A nanobody against a DUF4926 domain

A phenylalanine lies on a strand of the target, a DUF4926 domain-containing protein from Planctomycetota, among greasy side chains bordered by acidic residues and an arginine-serine-serine loop. The structures and binding effects described here all came from prediction, not laboratory tests.

Target: MPYYFVFWNYEPGGNVEHIADNDLTQDDVESVLFDPDERGVSRSSGEEVVFGEIADGRYIMVVFERISSMELNPITAYEVDR

Starting nanobody: QVQLQESGGGLVQAGGSLRLSCAASGTLRNVLTVGWYRQAPGKERELVASILAGVRIKYADSVKGRFTISRDNAKNTVYLQMNSLKPEDTAVYYCAVFKYEFTGGPEEVDYWGQGTQVTVSS

Predicted complex (target, then binder):
């Protein structure tokens, strides 16, 4: 399994705060980034999305930008309907 | 399914302000993008402002510094605060939401409001 560099910003307004506001951890987000059930991309703006189930049973969407083939910048993540 | 209803449009003098509201029926939880678009007579509908995933905001260059998009999840409502209005802002303003569908590849599902007229006199 390829390793991604996942960028995390701990400053106020950063992506660590965004996912914590949705009761998600960096581990939750990374688990889906590395092993997604489904993939997508926003046709309006080009951000990539991945979907998957995390350890507590929630199904989440992770919205991110791809900086390079191996470097991901999560924007946020939150629970969605299957 | 999401139904959208805009309000807050009207006639205003140049330099004035209006606040548009978009009330959503149904949940916004699965919505990726919420935005305001506008269409002036004889022109194509254009993006004014959007919120991606509740956190990333974009504005058209022509409105930056004058318009502010915001979202109130408790009221299931999206706002557009319009300040320093100009006659060229005259248009029908539409609220729109976009969702992903979970099928092998991305597909956004569009929901549009009926529109609210904004007229800015000089």
């Amino acid at each position: 399994m390829p390793y991604y560099f996942v960028f995390w910003n701990y400053e106020p307004g950063g992506n660590v705060e965004h996912i914590a506001d949705n009761d998600l951890t960096q581990d939750d987000v990374e688990s889906v980034l590395f092993d997604p059930d489904e993939r997508g991309v926003s046709r309006s703006s080009g951000e990539e999305v991945v979907f998957g189930e995390i350890a507590d049973g929630r199904y989440i969407m992770v919205v991110f930008e791809r900086i390079s083939s191996m470097e991901l910048n999560p924007i946020t993540a939150y629970e969605v309907d299957r | 399914q999401v139904q959208l209803q805009e309000s807050g449009g009207g006639l205003v003098q140049a330099g004035g302000s209006l606040r548009l509201s978009c009330a959503a029926s149904g949940t916004l939880r699965n919505v990726l993008t919420v935005g305001w678009y506008r269409q002036a007579p004889g022109k194509e509908r254009e993006l004014v402002a959007s919120i991606l995933a509740g956190v990333r905001i974009k504005y058209a260059d022509s409105v930056k510094g004058r318009f502010t998009i915001s979202r109130d999840n408790a009221k299931n409502t999206v706002y557009l605060q319009m300040n320093s209005l100009k006659p060229e802002d005259t248009a029908v303003y539409y609220c729109a939401v976009f969702k992903y569908e979970f099928t092998g590849g991305p597909e956004e599902v569009d929901y549009w409001g009926q529109g609210t007229q904004v007229t800015v006199s000089s």

Numbering runs sequentially along each chain, not by an antibody scheme. At the start, the binder's CDR1 lay by target V63, Y78 and D81, CDR2 paired R56 with target E47 and E65, and CDR3 covered the phenylalanine, F51, and the R43 loop. A script made each candidate by changing the incumbent, the best binder so far.

The first candidate, L52A, shortened a CDR2 leucine that rested against target E47. Put simply, the change was predicted to loosen the binder's hold. No reliable pose emerged; alanine probably left a gap against the glutamate's stem.

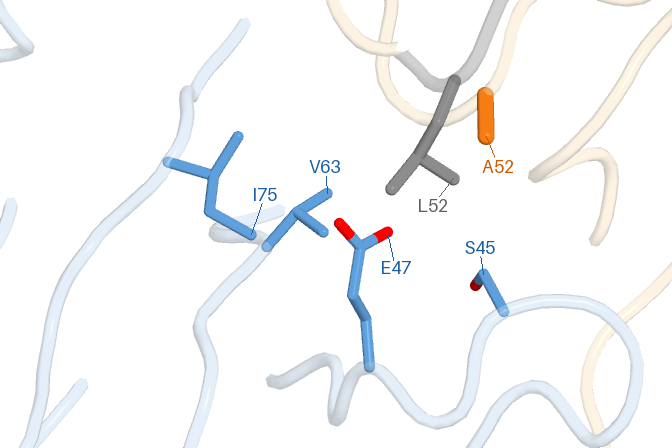
L52A near target E47 and V63, with the old side chain gray, the new one orange and target residues blue. Only one of the repeated predictions is pictured each time, with dashes for its possible hydrogen bonds; the text goes by what most predictions agree on, which may be fewer bonds.

Next came V31I, Y100K and P106T. In CDR1, V31 made a backbone hydrogen bond to target Y78. In CDR3, P106 touched target G40, while Y100 lay against target V41, S42, V49 and F51 and hydrogen-bonded to the S42 backbone. Of the two designs, the incumbent was the better predicted binder. The candidate's placement was uncertain. Lysine on a greasy patch is suspect, though all three changes could have contributed.

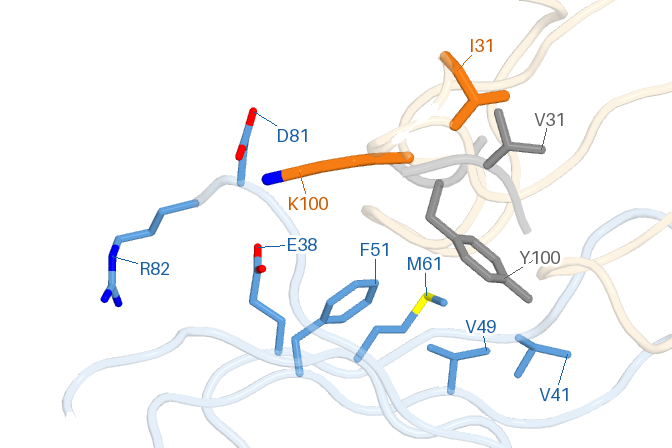
Y100K and V31I with target V49, F51, M61 and D81.

Y100E and F102D replaced that tyrosine and a CDR3 phenylalanine lying against target E38, F51 and R82. The candidate probably bound worse, by the prediction. It had no dependable pose, plausibly because carboxylates are costly to bury against F51.

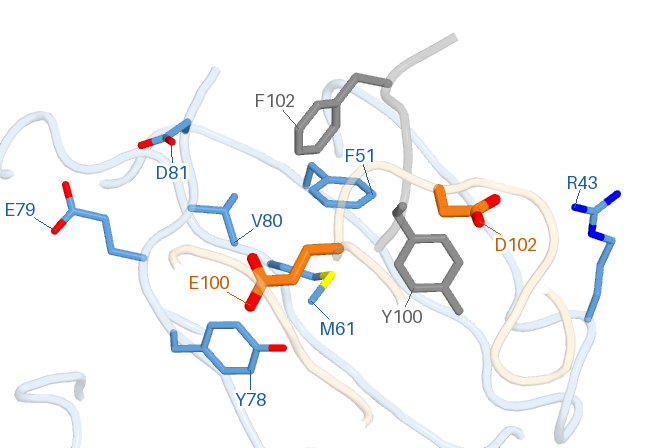
Y100E and F102D, laid onto the earlier pose, near target F51 and M61.

Y100N changed only the tyrosine over target V49 and F51. Following it, the target was expected to be bound less well. The complex was poorly defined, suggesting that even an uncharged polar group suited this patch badly.

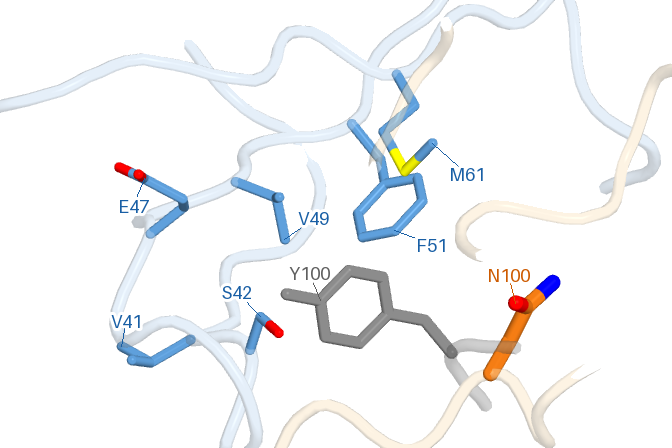
Y100N with target S42, V49 and F51.

L32W enlarged the CDR1 leucine touching target V63. Relative to the incumbent, it made a poorer binder in the model. No pose could be trusted; the indole may have been too bulky.

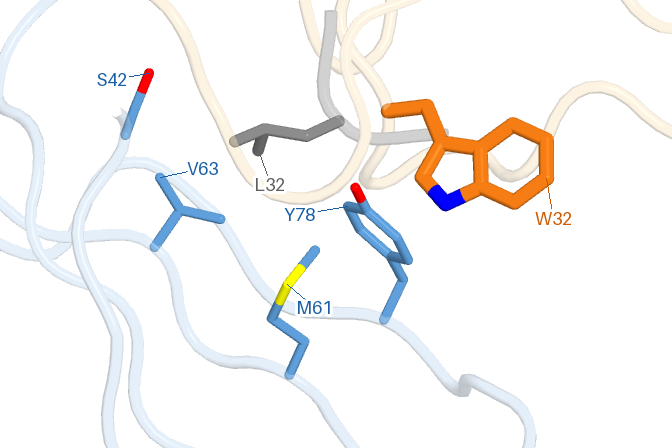
L32W, laid onto the earlier pose, beside target M61 and V63.

Y100Q again replaced the tyrosine on target F51, while E107I replaced a CDR3 glutamate that grazed target R43. In short, the pair weakened predicted binding. The pose was unresolved. Glutamine fitted the pattern of polar residues faring badly at 100, though E107I was not tested separately.

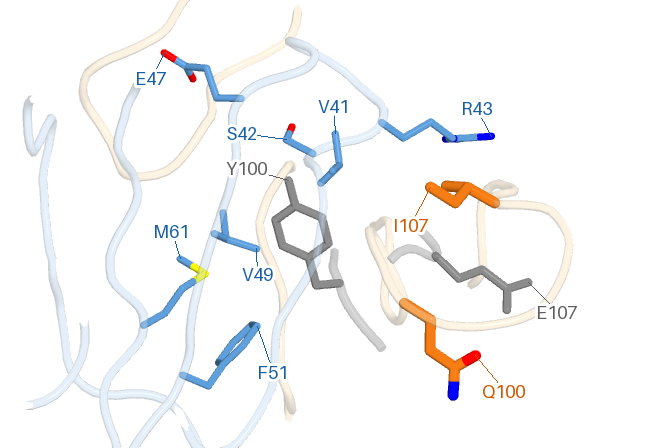
Y100Q and E107I with target R43, V49 and F51.

L32F, T103I and G105R altered the leucine on target V63 and two CDR3 residues that brushed target E38 and R39, respectively. Between candidate and incumbent, neither was the clearly better predicted binder. With no reliable pose, contacts could not explain the tie, and the incumbent stayed.

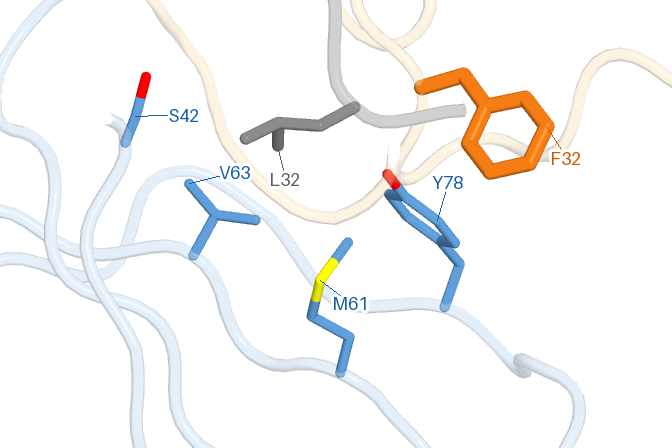
L32F, laid onto the earlier pose, near target M61 and V63.

E108K reversed the charge of a CDR3 glutamate that hydrogen-bonded to target S42 and S44 and, through its backbone, to R43. The candidate probably bound about equally, as modelled, and was not kept. The lysine simply leaned on R43, so the hydrogen bonds apparently mattered little in this design.

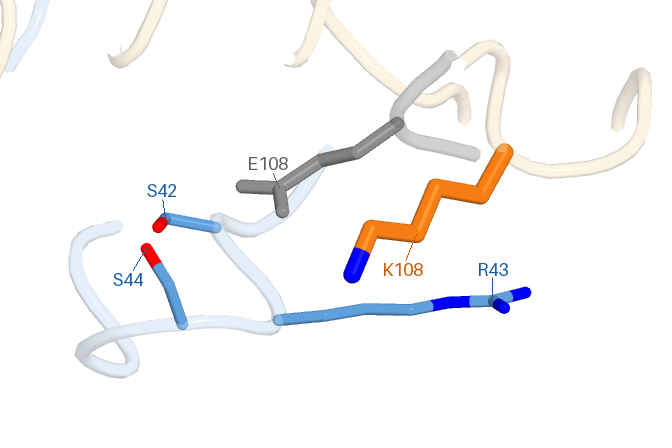
E108K against target S42, R43 and S44.

G105Y put a ring on the glycine skimming target R39. Afterwards the target was predicted to be held less well than by the incumbent. The pose was uncertain; tyrosine may have crowded the turn or restricted its backbone.

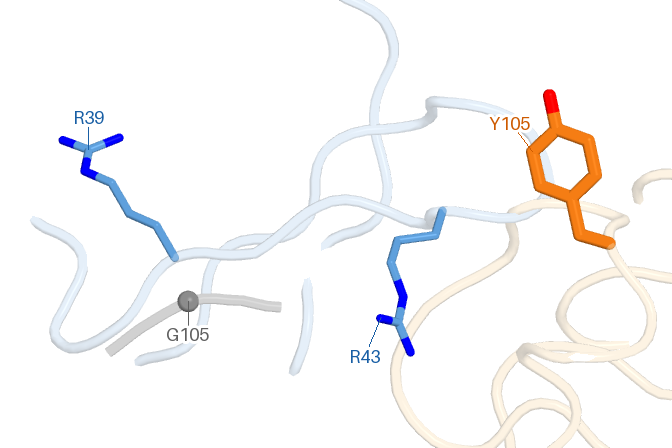
G105Y, laid onto the earlier pose, near target R39 and R43.

R29M, F102L and E108L came together. In CDR1, R29 had only grazed target Y78 and D81; F102 lay on target E38, F51 and R82; and E108 bonded to the serine loop. Relative to the incumbent, the three made a better predicted binder, and all were carried forward. M29 brushed D81, L102 kept F51, and L108 retained just the backbone bond to R43. These sparser contacts did not explain the gain, and no single change could be credited.

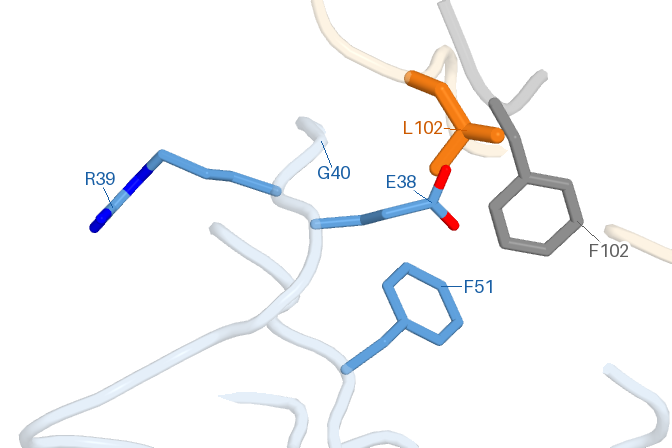
F102L near target E38 and F51, with the old binder laid onto the new pose.

L102Q swapped the new leucine on target F51 for an amide of similar size. Put simply, it made the modelled binding far weaker. No credible pose remained, which suggested that position 102 needed a hydrophobic side chain.

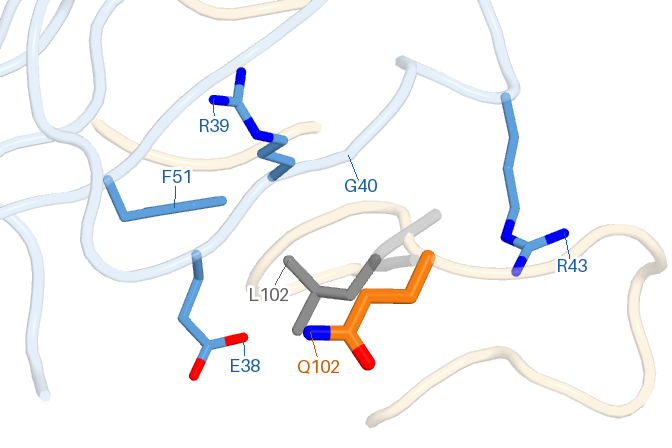
L102Q with target E38 and F51.

Y100V and L108E shrank the tyrosine, now on target V49, F51 and M61, and restored glutamate where leucine made only its backbone bond to target R43. Of the two designs, the candidate was by far the better predicted binder, and it became the incumbent. V100 sat on F51, while E108 regained the S42 and S44 hydrogen bonds and added others to the backbone of R43 and S44. Binder L32 shifted from target V63 to M61, A53 left V63, and binder T33 and L52 reached target S44 and S45. Valine, greasy unlike the earlier replacements, may have let the binder settle differently, but the two changes shared the credit.

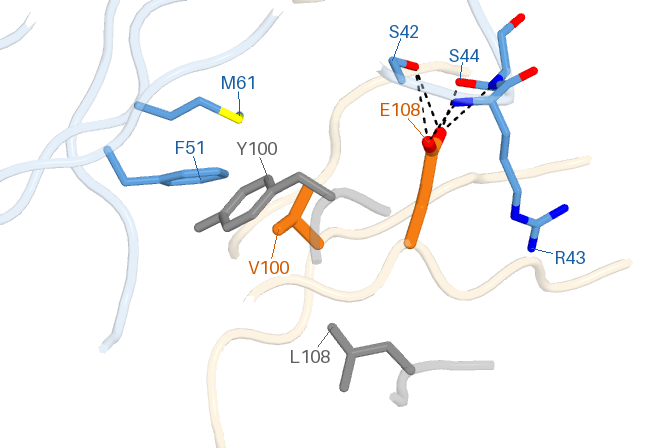
Y100V and L108E with target S42, R43, S44 and F51, the old binder laid onto the new pose.

F98S, G105K and E108L changed a CDR3 phenylalanine on target R43 and S44, the glycine now brushing target E38, and the restored glutamate at the serine loop. The candidate probably bound far worse, by the computation. It lacked a dependable pose, perhaps because the loop lost both its aromatic cover and its hydrogen-bond acceptor.

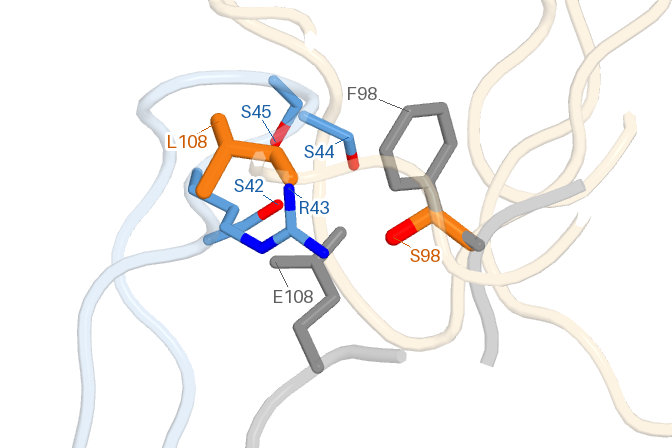
E108L and F98S, laid onto the earlier pose, beside target S42, R43 and S44.

L32V and L102Q replaced the leucine on target M61 and the one now touching target F51, Y59 and R82. Following these changes, the target was expected to be bound far less well. The placement was unresolved. L102Q had been very damaging alone, so little could be inferred about L32V.

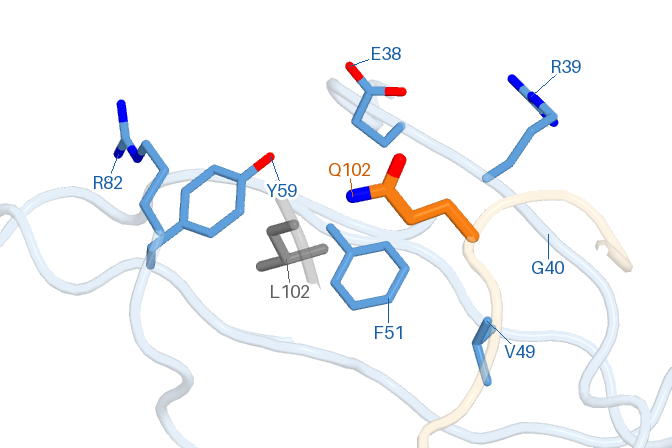
L102Q, laid onto the earlier pose, among target F51, Y59 and R82.

F98Y, P106S and D110P altered three CDR3 residues: the phenylalanine on target R43 and S44, the proline on target E38 and F51, and an aspartate salt-bridged to R43. Against the incumbent, they made a far poorer predicted binder. Y98 kept only S44, S106 only F51, and P110 had no consistent contact. Releasing R43 was a plausible cause, as was altering the loop's shape by moving a proline.

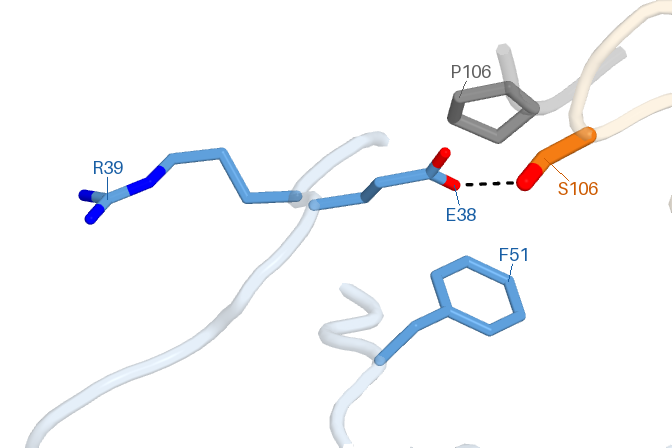
P106S near target E38 and F51.

N30D, E108T and V109I changed a CDR1 asparagine that touched target V80 and bonded to the D81 backbone, the glutamate at the serine loop, and a CDR3 valine grazing target R43. In short, predicted binding became much weaker. D30 and I109 made no lasting contact, and T108 only brushed R43. Binder V31 lost its bond to target Y78 and T33 left target S44, while binder L32 moved from target M61 to S42 and V63, and V100 gained target V49. Aspartate may have been repelled by D81, and threonine was probably too short to reach the serines.

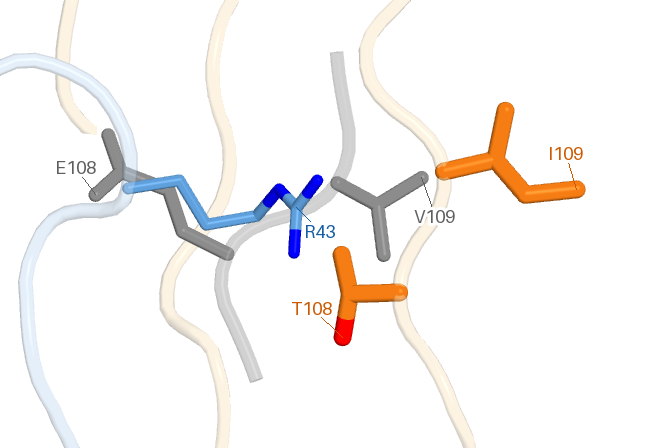
E108T and V109I near target R43, with the old binder laid onto the new pose.

L102F restored the ring where leucine touched target F51, Y59 and R82. Of the two designs, the candidate was the better predicted binder, and it was kept. F102 held those contacts and added target V80 and D81, probably filling the site more completely. Because this change stood alone, phenylalanine could be credited over leucine in this background.

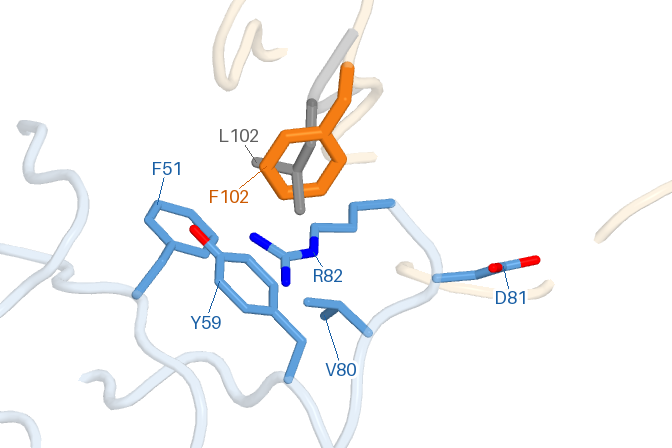
L102F among target F51, Y59, V80, D81 and R82.

That candidate was the best overall, with a confidently modelled interface and far better predicted binding than the start. Only R29M and Y100V distinguished the two.

Final nanobody: QVQLQESGGGLVQAGGSLRLSCAASGTLMNVLTVGWYRQAPGKERELVASILAGVRIKYADSVKGRFTISRDNAKNTVYLQMNSLKPEDTAVYYCAVFKVEFTGGPEEVDYWGQGTQVTVSS

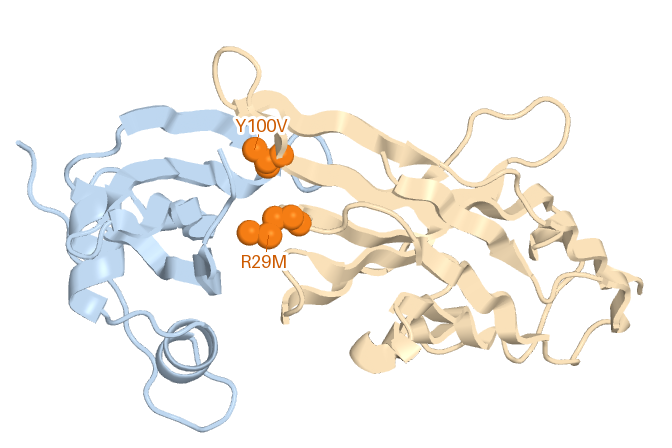
The final complex, target pale blue and binder pale orange, with side chains that differ from the start as orange spheres.

The predictions favor hydrophobic cover for target F51: a compact valine at binder 100, also touching target M61, and phenylalanine at 102, reaching target Y59 and V80 to R82. At the target's S42 to S44 loop they favor keeping binder E108 for hydrogen bonds, F98 for packing and D110 for the salt bridge to R43, although that support came from combined changes. Leucines at binder 32 and 52 suit target M61 and E47, and N30 suits the D81 backbone. Binder R56 pairs with target E47 and E65 but was never varied. The predictions disfavor polar or charged side chains at 100 and 102, tryptophan at 32, alanine at 52, tyrosine at 105 and, less certainly, an acid at 30.